The target is an AlpA family phage regulatory protein from Pseudomonadota.

Target sequence: MQTAPQSSEQSNSPPIPIKALRIKDVLEKTGLSRTHTYRLIERGDHPKPIQLSERVFLWDEADIDEWLIAKFKEAR

Starting nanobody (VHH), numbered sequentially along the chain: QVQLVESGGGLVQAGGSLRLSCAASGFTSDVLEMYWYRQAPGKEREWVAAIYGRTKKLRYADSVKGRFTISRDNAKNTVYLQMNSLKPEDTAVYYCNVVTRTRSGTPEEYWGQGTQVTVSA

Co-folded model of the target and the binder:
């Protein structure tokens, strides 16, 4: 009896995998300082993280990419 | 294969209105951003309006703020630009621009062929 080829295909996978970033990764990608990044977040001008725990914050890389690409496109 | 098709351009008198459409098809990736750009003869292409795919934020260039409105119909995979109070300086070819994410997370960018808008004095 033939079964679905589970080992070779991901028919139920989302099209784009999620990549979580820590603050260090965000700063490396954007080129901004930690202080400036949090200042922008307070003003609503930068993607907000989710909070996993008291001291652990994560960003979705796609949100960072959307924001950063827009900054460059809208500047010129 | 990805296709962007603009429509709705034409000739209109100053003070008039037009609505541009950008029908998008063939995407297998998530859309990050959709833009309208324009290019007048002898000038560089410039952004006009944007709608972000994730945050849903709307952005406008200062020269069109208050006069143009960008919107999206997700069911039709179509982006619109409502242009009111048109001025002769709005005369340009208008381009639809879409940024997507591939399955690997790499952004990719697509452009339409453009639609002419001419605003007579």
């Amino acid at each position: 009896m033939q079964t679905a080829p589970q080992s070779s295909e991901q028919s139920n996978s989302p099209p784009i995998p999620i990549k979580a970033l820590r603050i260090k990764d965000v700063l490396e990608k954007t080129g901004l300082s930690r202080t400036h990044t949090y200042r922008l977040i307070e003003r609503g001008d930068h993607p907000k993280p989710i909070q996993l725990s008291e001291r652990v914050f994560l960003w979705d890389e796609a949100d960072i990419d959307e924001w950063l690409i827009a900054k460059f496109k809208e500047a010129r | 294969q990805v296709q962007l098709v603009e429509s709705g351009g034409g000739l209109v008198q100053a003070g008039g209105s037009l609505r541009l459409s950008c029908a998008a098809s063939g995407f297998t990736s998530d859309v990050l951003e959709m833009y309208w750009y324009r290019q007048a003869p002898g000038k560089e292409r410039e952004w006009v309006a944007a709608i972000y795919g994730r945050t849903k934020k709307l952005r406008y260039a200062d020269s069109v703020k208050g006069r143009f409105t960008i919107s999206r119909d997700n069911a039709k995979n179509t982006v619109y630009l409502q242009m009111n109070s048109l001025k002769p300086e709005d005369t340009a070819v208008y381009y639809c621009n879409v940024v997507t994410r591939t399955r690997s997370g790499t952004p990719e960018e697509y452009w339409g062929q453009g639609t002419q808008v001419t605003v007579s004095a």

All structures and binding changes here are computational predictions, and none has been confirmed by measurement.

## Mutant 1: S29F/P107I

The binder's S29, in CDR1, has no stable contact, while P107 in CDR3 rests against target I69. The S29F/P107I variant is predicted to engage the target more strongly than the starting design, so it becomes the running best. I107 keeps target I69 and also reaches D65, while F29 finds no steady partner in this model. Broader packing by the branched isoleucine is a plausible reason, though either swap could contribute.

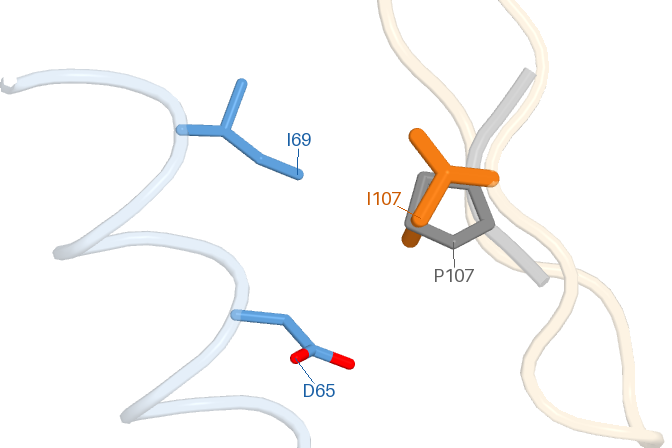
P107I beside target D65 and I69, with the old side chain gray, the new one orange and target residues blue. These views use one predicted model apiece and draw its polar contacts as dashes; the description keeps to bonds found in a majority of the models.

## Mutant 2: D30E/T55A

Binder D30 lies against target I16, and T55 in CDR2 hydrogen-bonds to target E66 through both backbone and side chain. Predicted engagement improves relative to the running best, and both swaps are kept. A55 retains only the backbone bond, E30 has no lasting contact, and binder R101 loses its salt bridges to target E61 and D65. These contacts don't explain the gain.

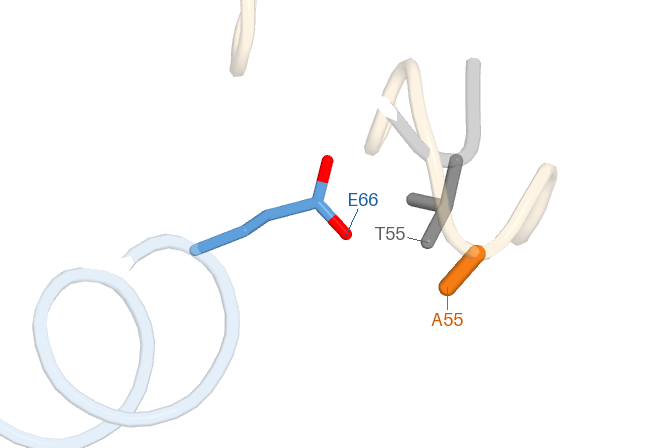
T55A beside target E66.

## Mutant 3: F29W/L32I

In the running best, binder F29 now touches target P17, and its CDR1 neighbor L32 grazes target E66. This variant is expected to bind far worse and is dropped. The pose shifts, with W29 against target I16 and I32 against E66. A larger ring or a side chain branched nearer the backbone may fit CDR1 poorly.

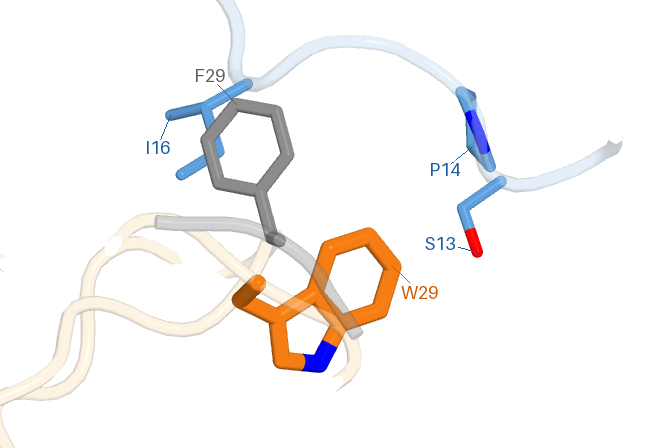
F29W with target S13, P14 and I16.

## Mutant 4: R101Q/S104T

In the binder's CDR3, R101 leans on target A62 and S104 has no regular partner. The variant is predicted to engage less strongly than the running best, so neither swap stays. In a shifted pose, Q101 touches target I16 and hydrogen-bonds to D65, while T104 remains free. Removing a positive charge near the acidic target residues E61 and D65 may be the cost.

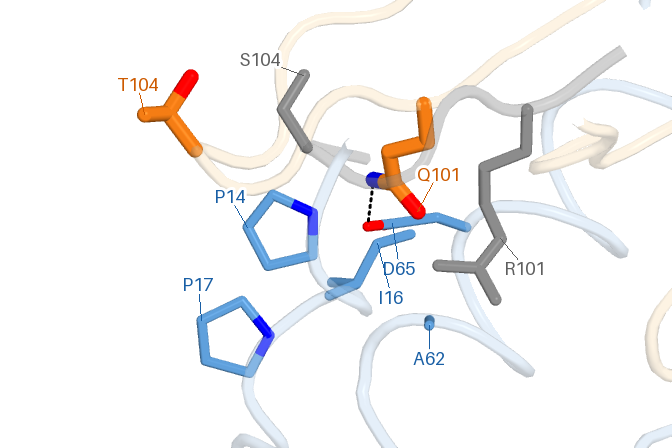
R101Q/S104T with target P14, I16, P17, A62 and D65.

## Mutant 5: F29Y/Y52E

Binder F29 contacts target P17, while Y52 in CDR2 lies across target E66 and A70 and hydrogen-bonds to E74. Computed engagement falls sharply, and the running best stands. Y29 touches target I16 and P17. E52 keeps the packing but puts a negative charge beside target E66, and both it and binder Y35 lack the former bonds to E74. Charge repulsion is a likely contributor.

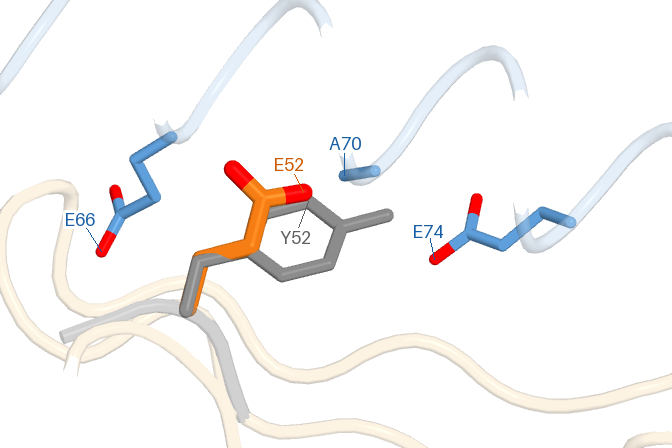
Y52E with target E66, A70 and E74.

## Mutant 6: Y52L/S104T

Binder Y52 again starts out touching target E66, A70 and E74, and S104 has no steady contact. The prediction is that this variant binds worse, so it is set aside. L52 still covers target E66 and A70 but cannot hydrogen-bond to E74, and binder Y35 loses E74 too. That could explain the drop, although T104, which makes no stable contact, was also present in mutant 4 and can't be ruled out.

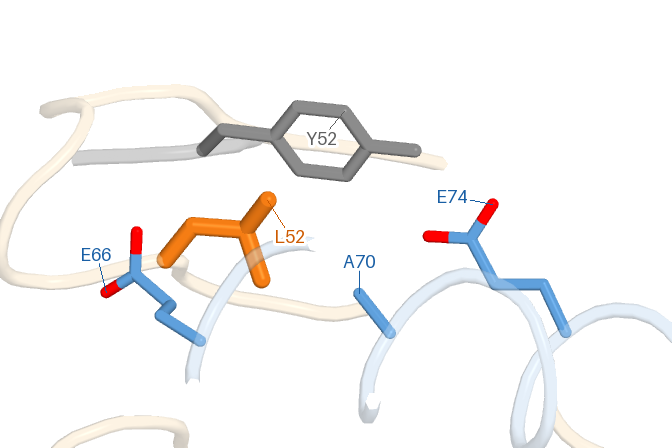
Y52L with target E66, A70 and E74.

## Mutant 7: E33S/Y52L/K57E

Binder E33 sits against target E66, I69 and A70 and bonds to the A70 backbone. Binder Y52 spans target E66, A70 and E74, and K57 bonds to the backbone of target G44. The variant is predicted to engage about as strongly as the running best, which stays.

The pose shifts: S33 only brushes target E66, L52 keeps E66 and A70, and E57 loses G44. Removing an acid from beside target E66 may offset the lost bonds.

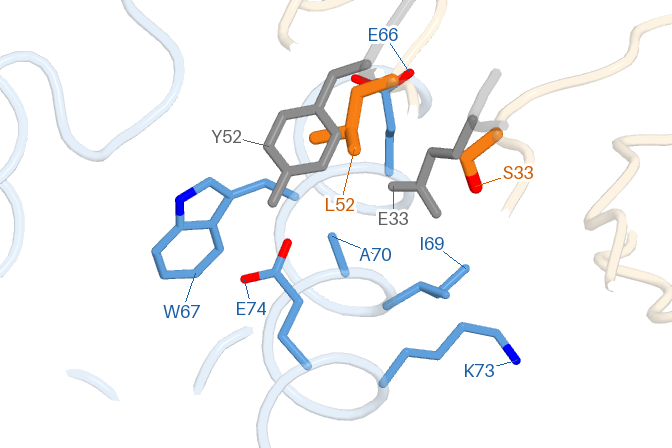
Y52L and E33S with target E66, W67, I69, A70, K73 and E74.

## Mutant 8: L32G/V99W

Binder L32 skims target E66, and V99 in CDR3 nestles against target I69 and K73. Predicted engagement is greatly reduced, and both swaps are discarded. The complex cannot be modelled with confidence, so there are no new contacts to read. Tryptophan may be too large for the valine's space, and glycine may loosen CDR1.

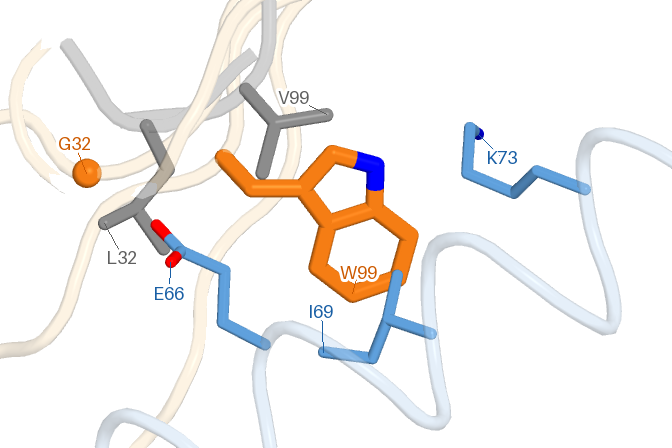
V99W and L32G with target E66, I69 and K73.

## Mutant 9: E33S/Y52L/G53L

Binder E33 and Y52 both lie on the target helix around E66 and A70, and the backbone of G53 bonds to target E66. This variant is expected to bind better, and all three swaps carry forward. S33 makes only glancing contact with target E66, L52 covers E66 and A70, and L53 keeps the backbone bond.

Compared with mutant 7, this design has L53 and retains K57, so either could account for the difference. Leucine might stiffen CDR2, while lysine should suit an acidic surface better than glutamate does.

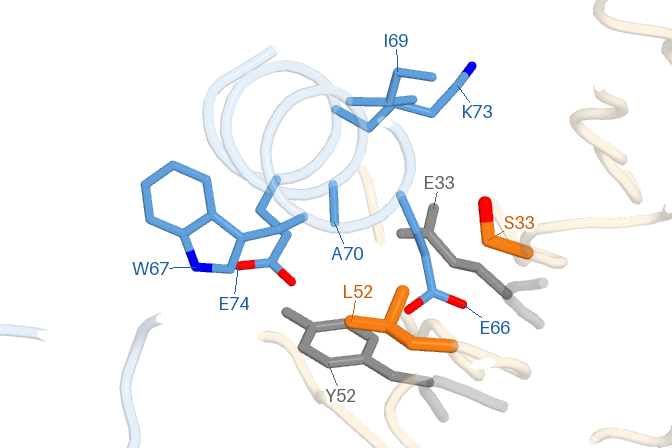
Y52L and E33S among target E66, W67, I69, A70, K73 and E74.

## Mutant 10: L52F/I107S

Binder L52 rests on target E66 and A70, and I107 on target D65 and I69. The variant is predicted to engage far less strongly than the running best and is not kept. F52 touches the same residues as the leucine did, but S107 hardly reaches target I69. Lost hydrophobic packing at 107 would agree with mutant 1, though neither mutant isolates that position.

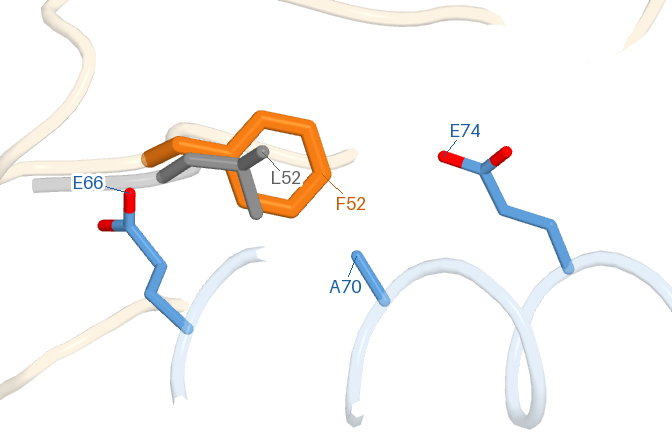
L52F with target E66, A70 and E74.

## Mutant 11: F29I/L32R

Binder F29 has no steady contact in the current model, whereas L32 now sits against target D65 and E66. Modelled engagement drops steeply, leaving the running best unchanged. The pose moves, neither new residue holds a contact, and binder L52 comes off target E66. Arginine finds no salt bridge despite the nearby acids, which suggests that position 32 depends more on fit than on charge.

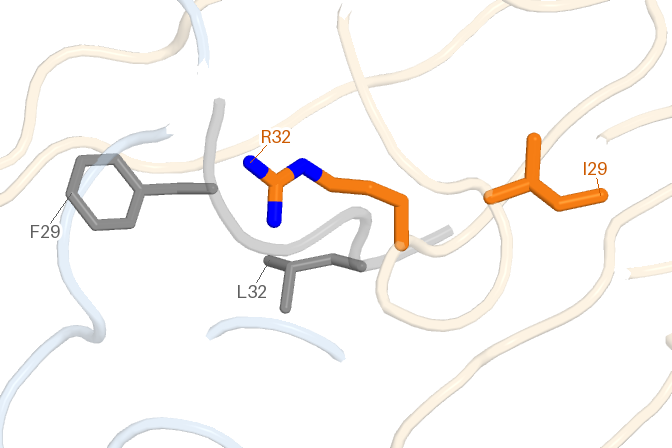
L32R and F29I, with no target residue close enough to be drawn.

## Mutant 12: R59I/E109R

Binder R59 forms a salt bridge with target E74, although it also lies near the positive target K71. Binder E109 pairs with target K73. The variant is computed to bind worse and is dropped. I59 has no stable partner, and R109 only grazes target I69. Losing both salt bridges probably outweighs any relief from repulsion.

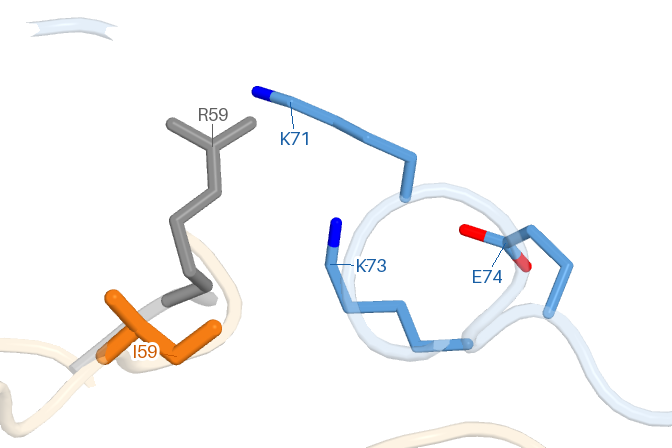
R59I with target K71, K73 and E74.

## Mutant 13: L32K/L53E/R59H

Binder L32 contacts target D65 and E66, the L53 backbone bonds to E66, and R59 pairs with target E74. The variant is predicted to engage less strongly than the running best, so none of the swaps stays.

K32 loses the packing, E53 keeps the backbone bond, and H59 holds target E74 by a hydrogen bond in place of the salt bridge. Lost packing, weaker charge pairing and an added acid near target E66 could each contribute.

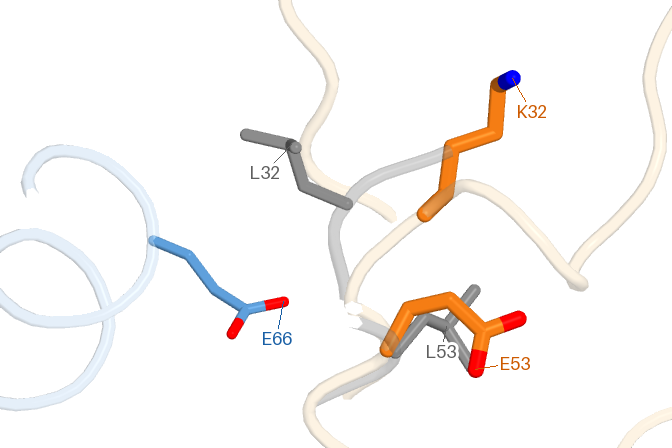
L32K and L53E beside target E66.

## Mutant 14: L52R/T106V

Binder L52 lies on target E66 and A70, and T106 in CDR3 has no lasting contact. Predicted engagement is comparable to the running best, which is retained. R52 keeps the packing and adds a salt bridge to target E74, binder Y35 regains its bond to E74, and V106 stays free. The arginine also approaches target K71, where repulsion may cancel the benefit.

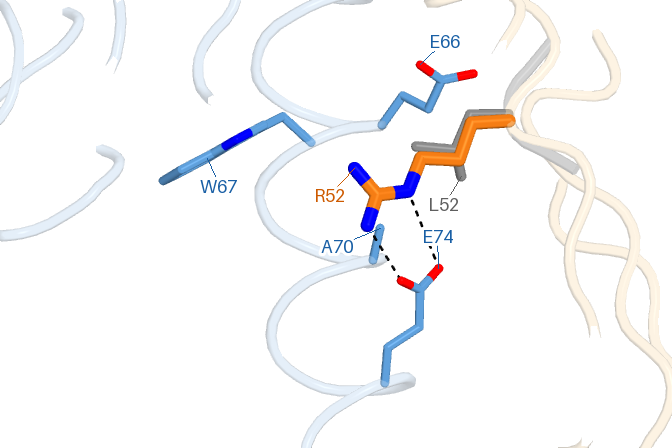
L52R with target E66, W67, A70 and E74.

## Mutant 15: V31P/L52H

Binder V31 in CDR1 has no stable contact, and L52 covers target E66 and A70. This variant is expected to bind better and becomes the running best. H52 preserves the packing and hydrogen-bonds to target E74.

P31 has no steady partner itself, but the pose shifts: binder F29 settles onto target P15 and P17, and binder E30 makes a backbone-to-backbone bond with target P14. Proline may shape CDR1 for that loop, while a mostly neutral histidine can reach target E74 without repelling K71. Their contributions can't be separated.

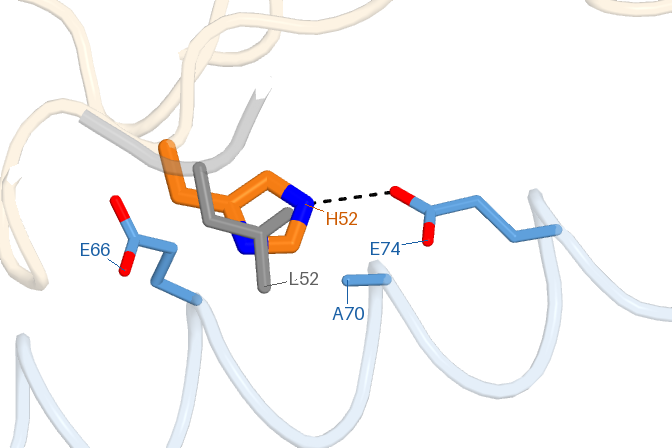
L52H with target E66, A70 and E74.

## Mutant 16: L53K/V99L

The backbone of binder L53 bonds to target E66, and V99 fits against target I69 and K73. The variant is predicted to engage far less strongly than the running best and is discarded. K53 loses the bond, L99 keeps only target I69, and CDR1 gives up contacts along target P14 to I16 as the pose moves. Extra bulk at 99 may displace the binder, as suspected in mutant 8, but the lysine could also be responsible.

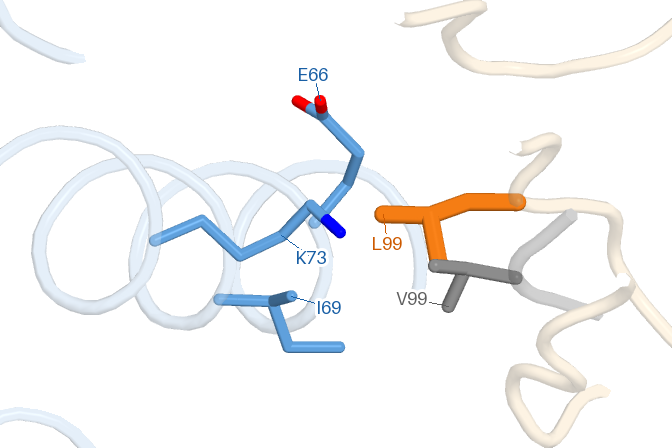
V99L with target E66, I69 and K73.

## Mutant 17: F27I/F29I

The backbone of binder F27 bonds to target S13, and F29 spreads over target P15, I16 and P17. Computed engagement is about level with the running best, so both phenylalanines stay. I27 just brushes target S13, and I29 keeps only I16. New packing by binder L32 on target D65, and by binder R101 on E61 and A62, may compensate.

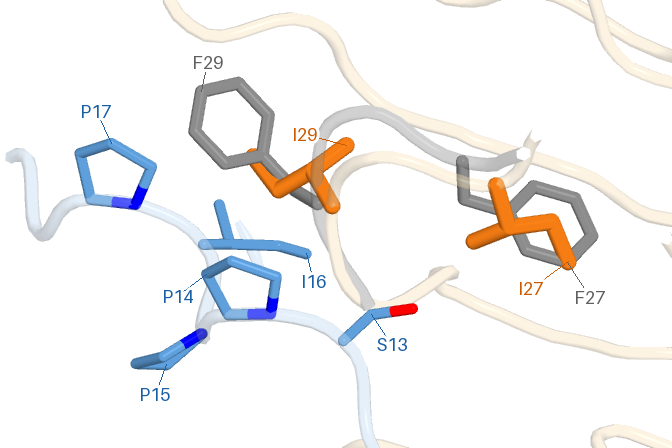
F27I/F29I with target S13, P14, P15, I16 and P17.

## Mutant 18: R54K/E109Q

Binder R54 forms salt bridges with target D60 and D63, lies along A62, D63 and E66, and bonds to E66 through its backbone. Binder E109 pairs with target K73. The variant is predicted to bind worse and is not kept.

In the shifted pose, K54 holds only target D63, Q109 makes a hydrogen bond to K73, and CDR1 loses some contacts with the target loop. Lysine probably cannot span two acids as arginine's broad guanidinium group does, and neutralizing 109 may add to the loss.

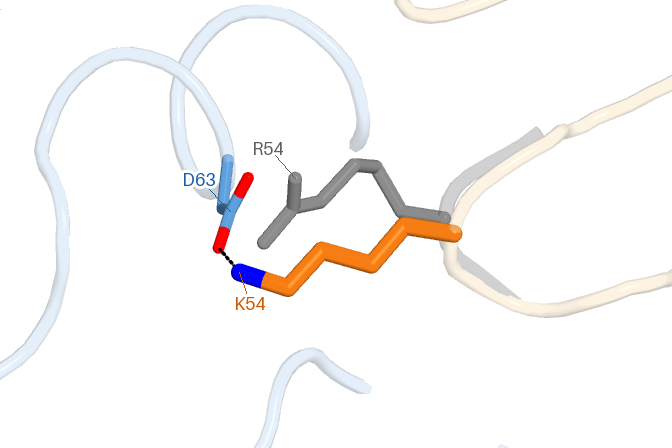
R54K beside target D63.

## What the predictions favor

The overall best is mutant 15, which carries S29F/D30E/V31P/E33S/Y52H/G53L/T55A/P107I. It is predicted to bind far better than the starting nanobody, and its interface is modelled with confidence.

Final sequence: QVQLVESGGGLVQAGGSLRLSCAASGFTFEPLSMYWYRQAPGKEREWVAAIHLRAKKLRYADSVKGRFTISRDNAKNTVYLQMNSLKPEDTAVYYCNVVTRTRSGTIEEYWGQGTQVTVSA

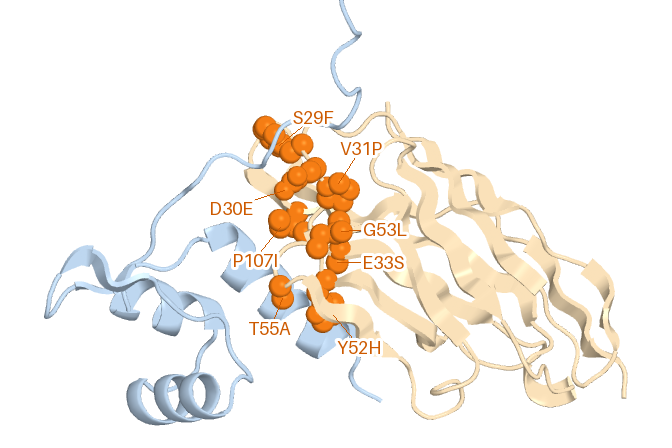
The whole final complex, with the target pale blue, the binder pale orange and side chains that differ from the start as orange spheres.

Because the swaps came in groups, preferences at single positions are inferences. The predictions favor matching the charges along the target's D60 to E74 stretch: binder R54 with target D60 and D63, R101 with E61 and D65, R59 with E74, and E109 with K73. The CDR2 backbone holds target E66, while binder Y35, Y37, W47 and N97 supply hydrogen bonds around target K73 and E74.

Between these polar contacts, they favor closely fitting aliphatic side chains on the binder: leucine at 32, and valine at 99 and isoleucine at 107 against target I69. At binder position 52, the best design uses histidine to combine packing with a bond to target E74, alongside a small S33 and L53. Its CDR1, carrying P31 and F29, lies along the target's S13 to P17 loop, although the aromatic rings at 27 and 29 appear replaceable.

The predictions argue against an acid at binder position 52, replacing L32, enlarging V99, shrinking I107 to a small polar residue, or giving up the salt bridges at either end of the target helix.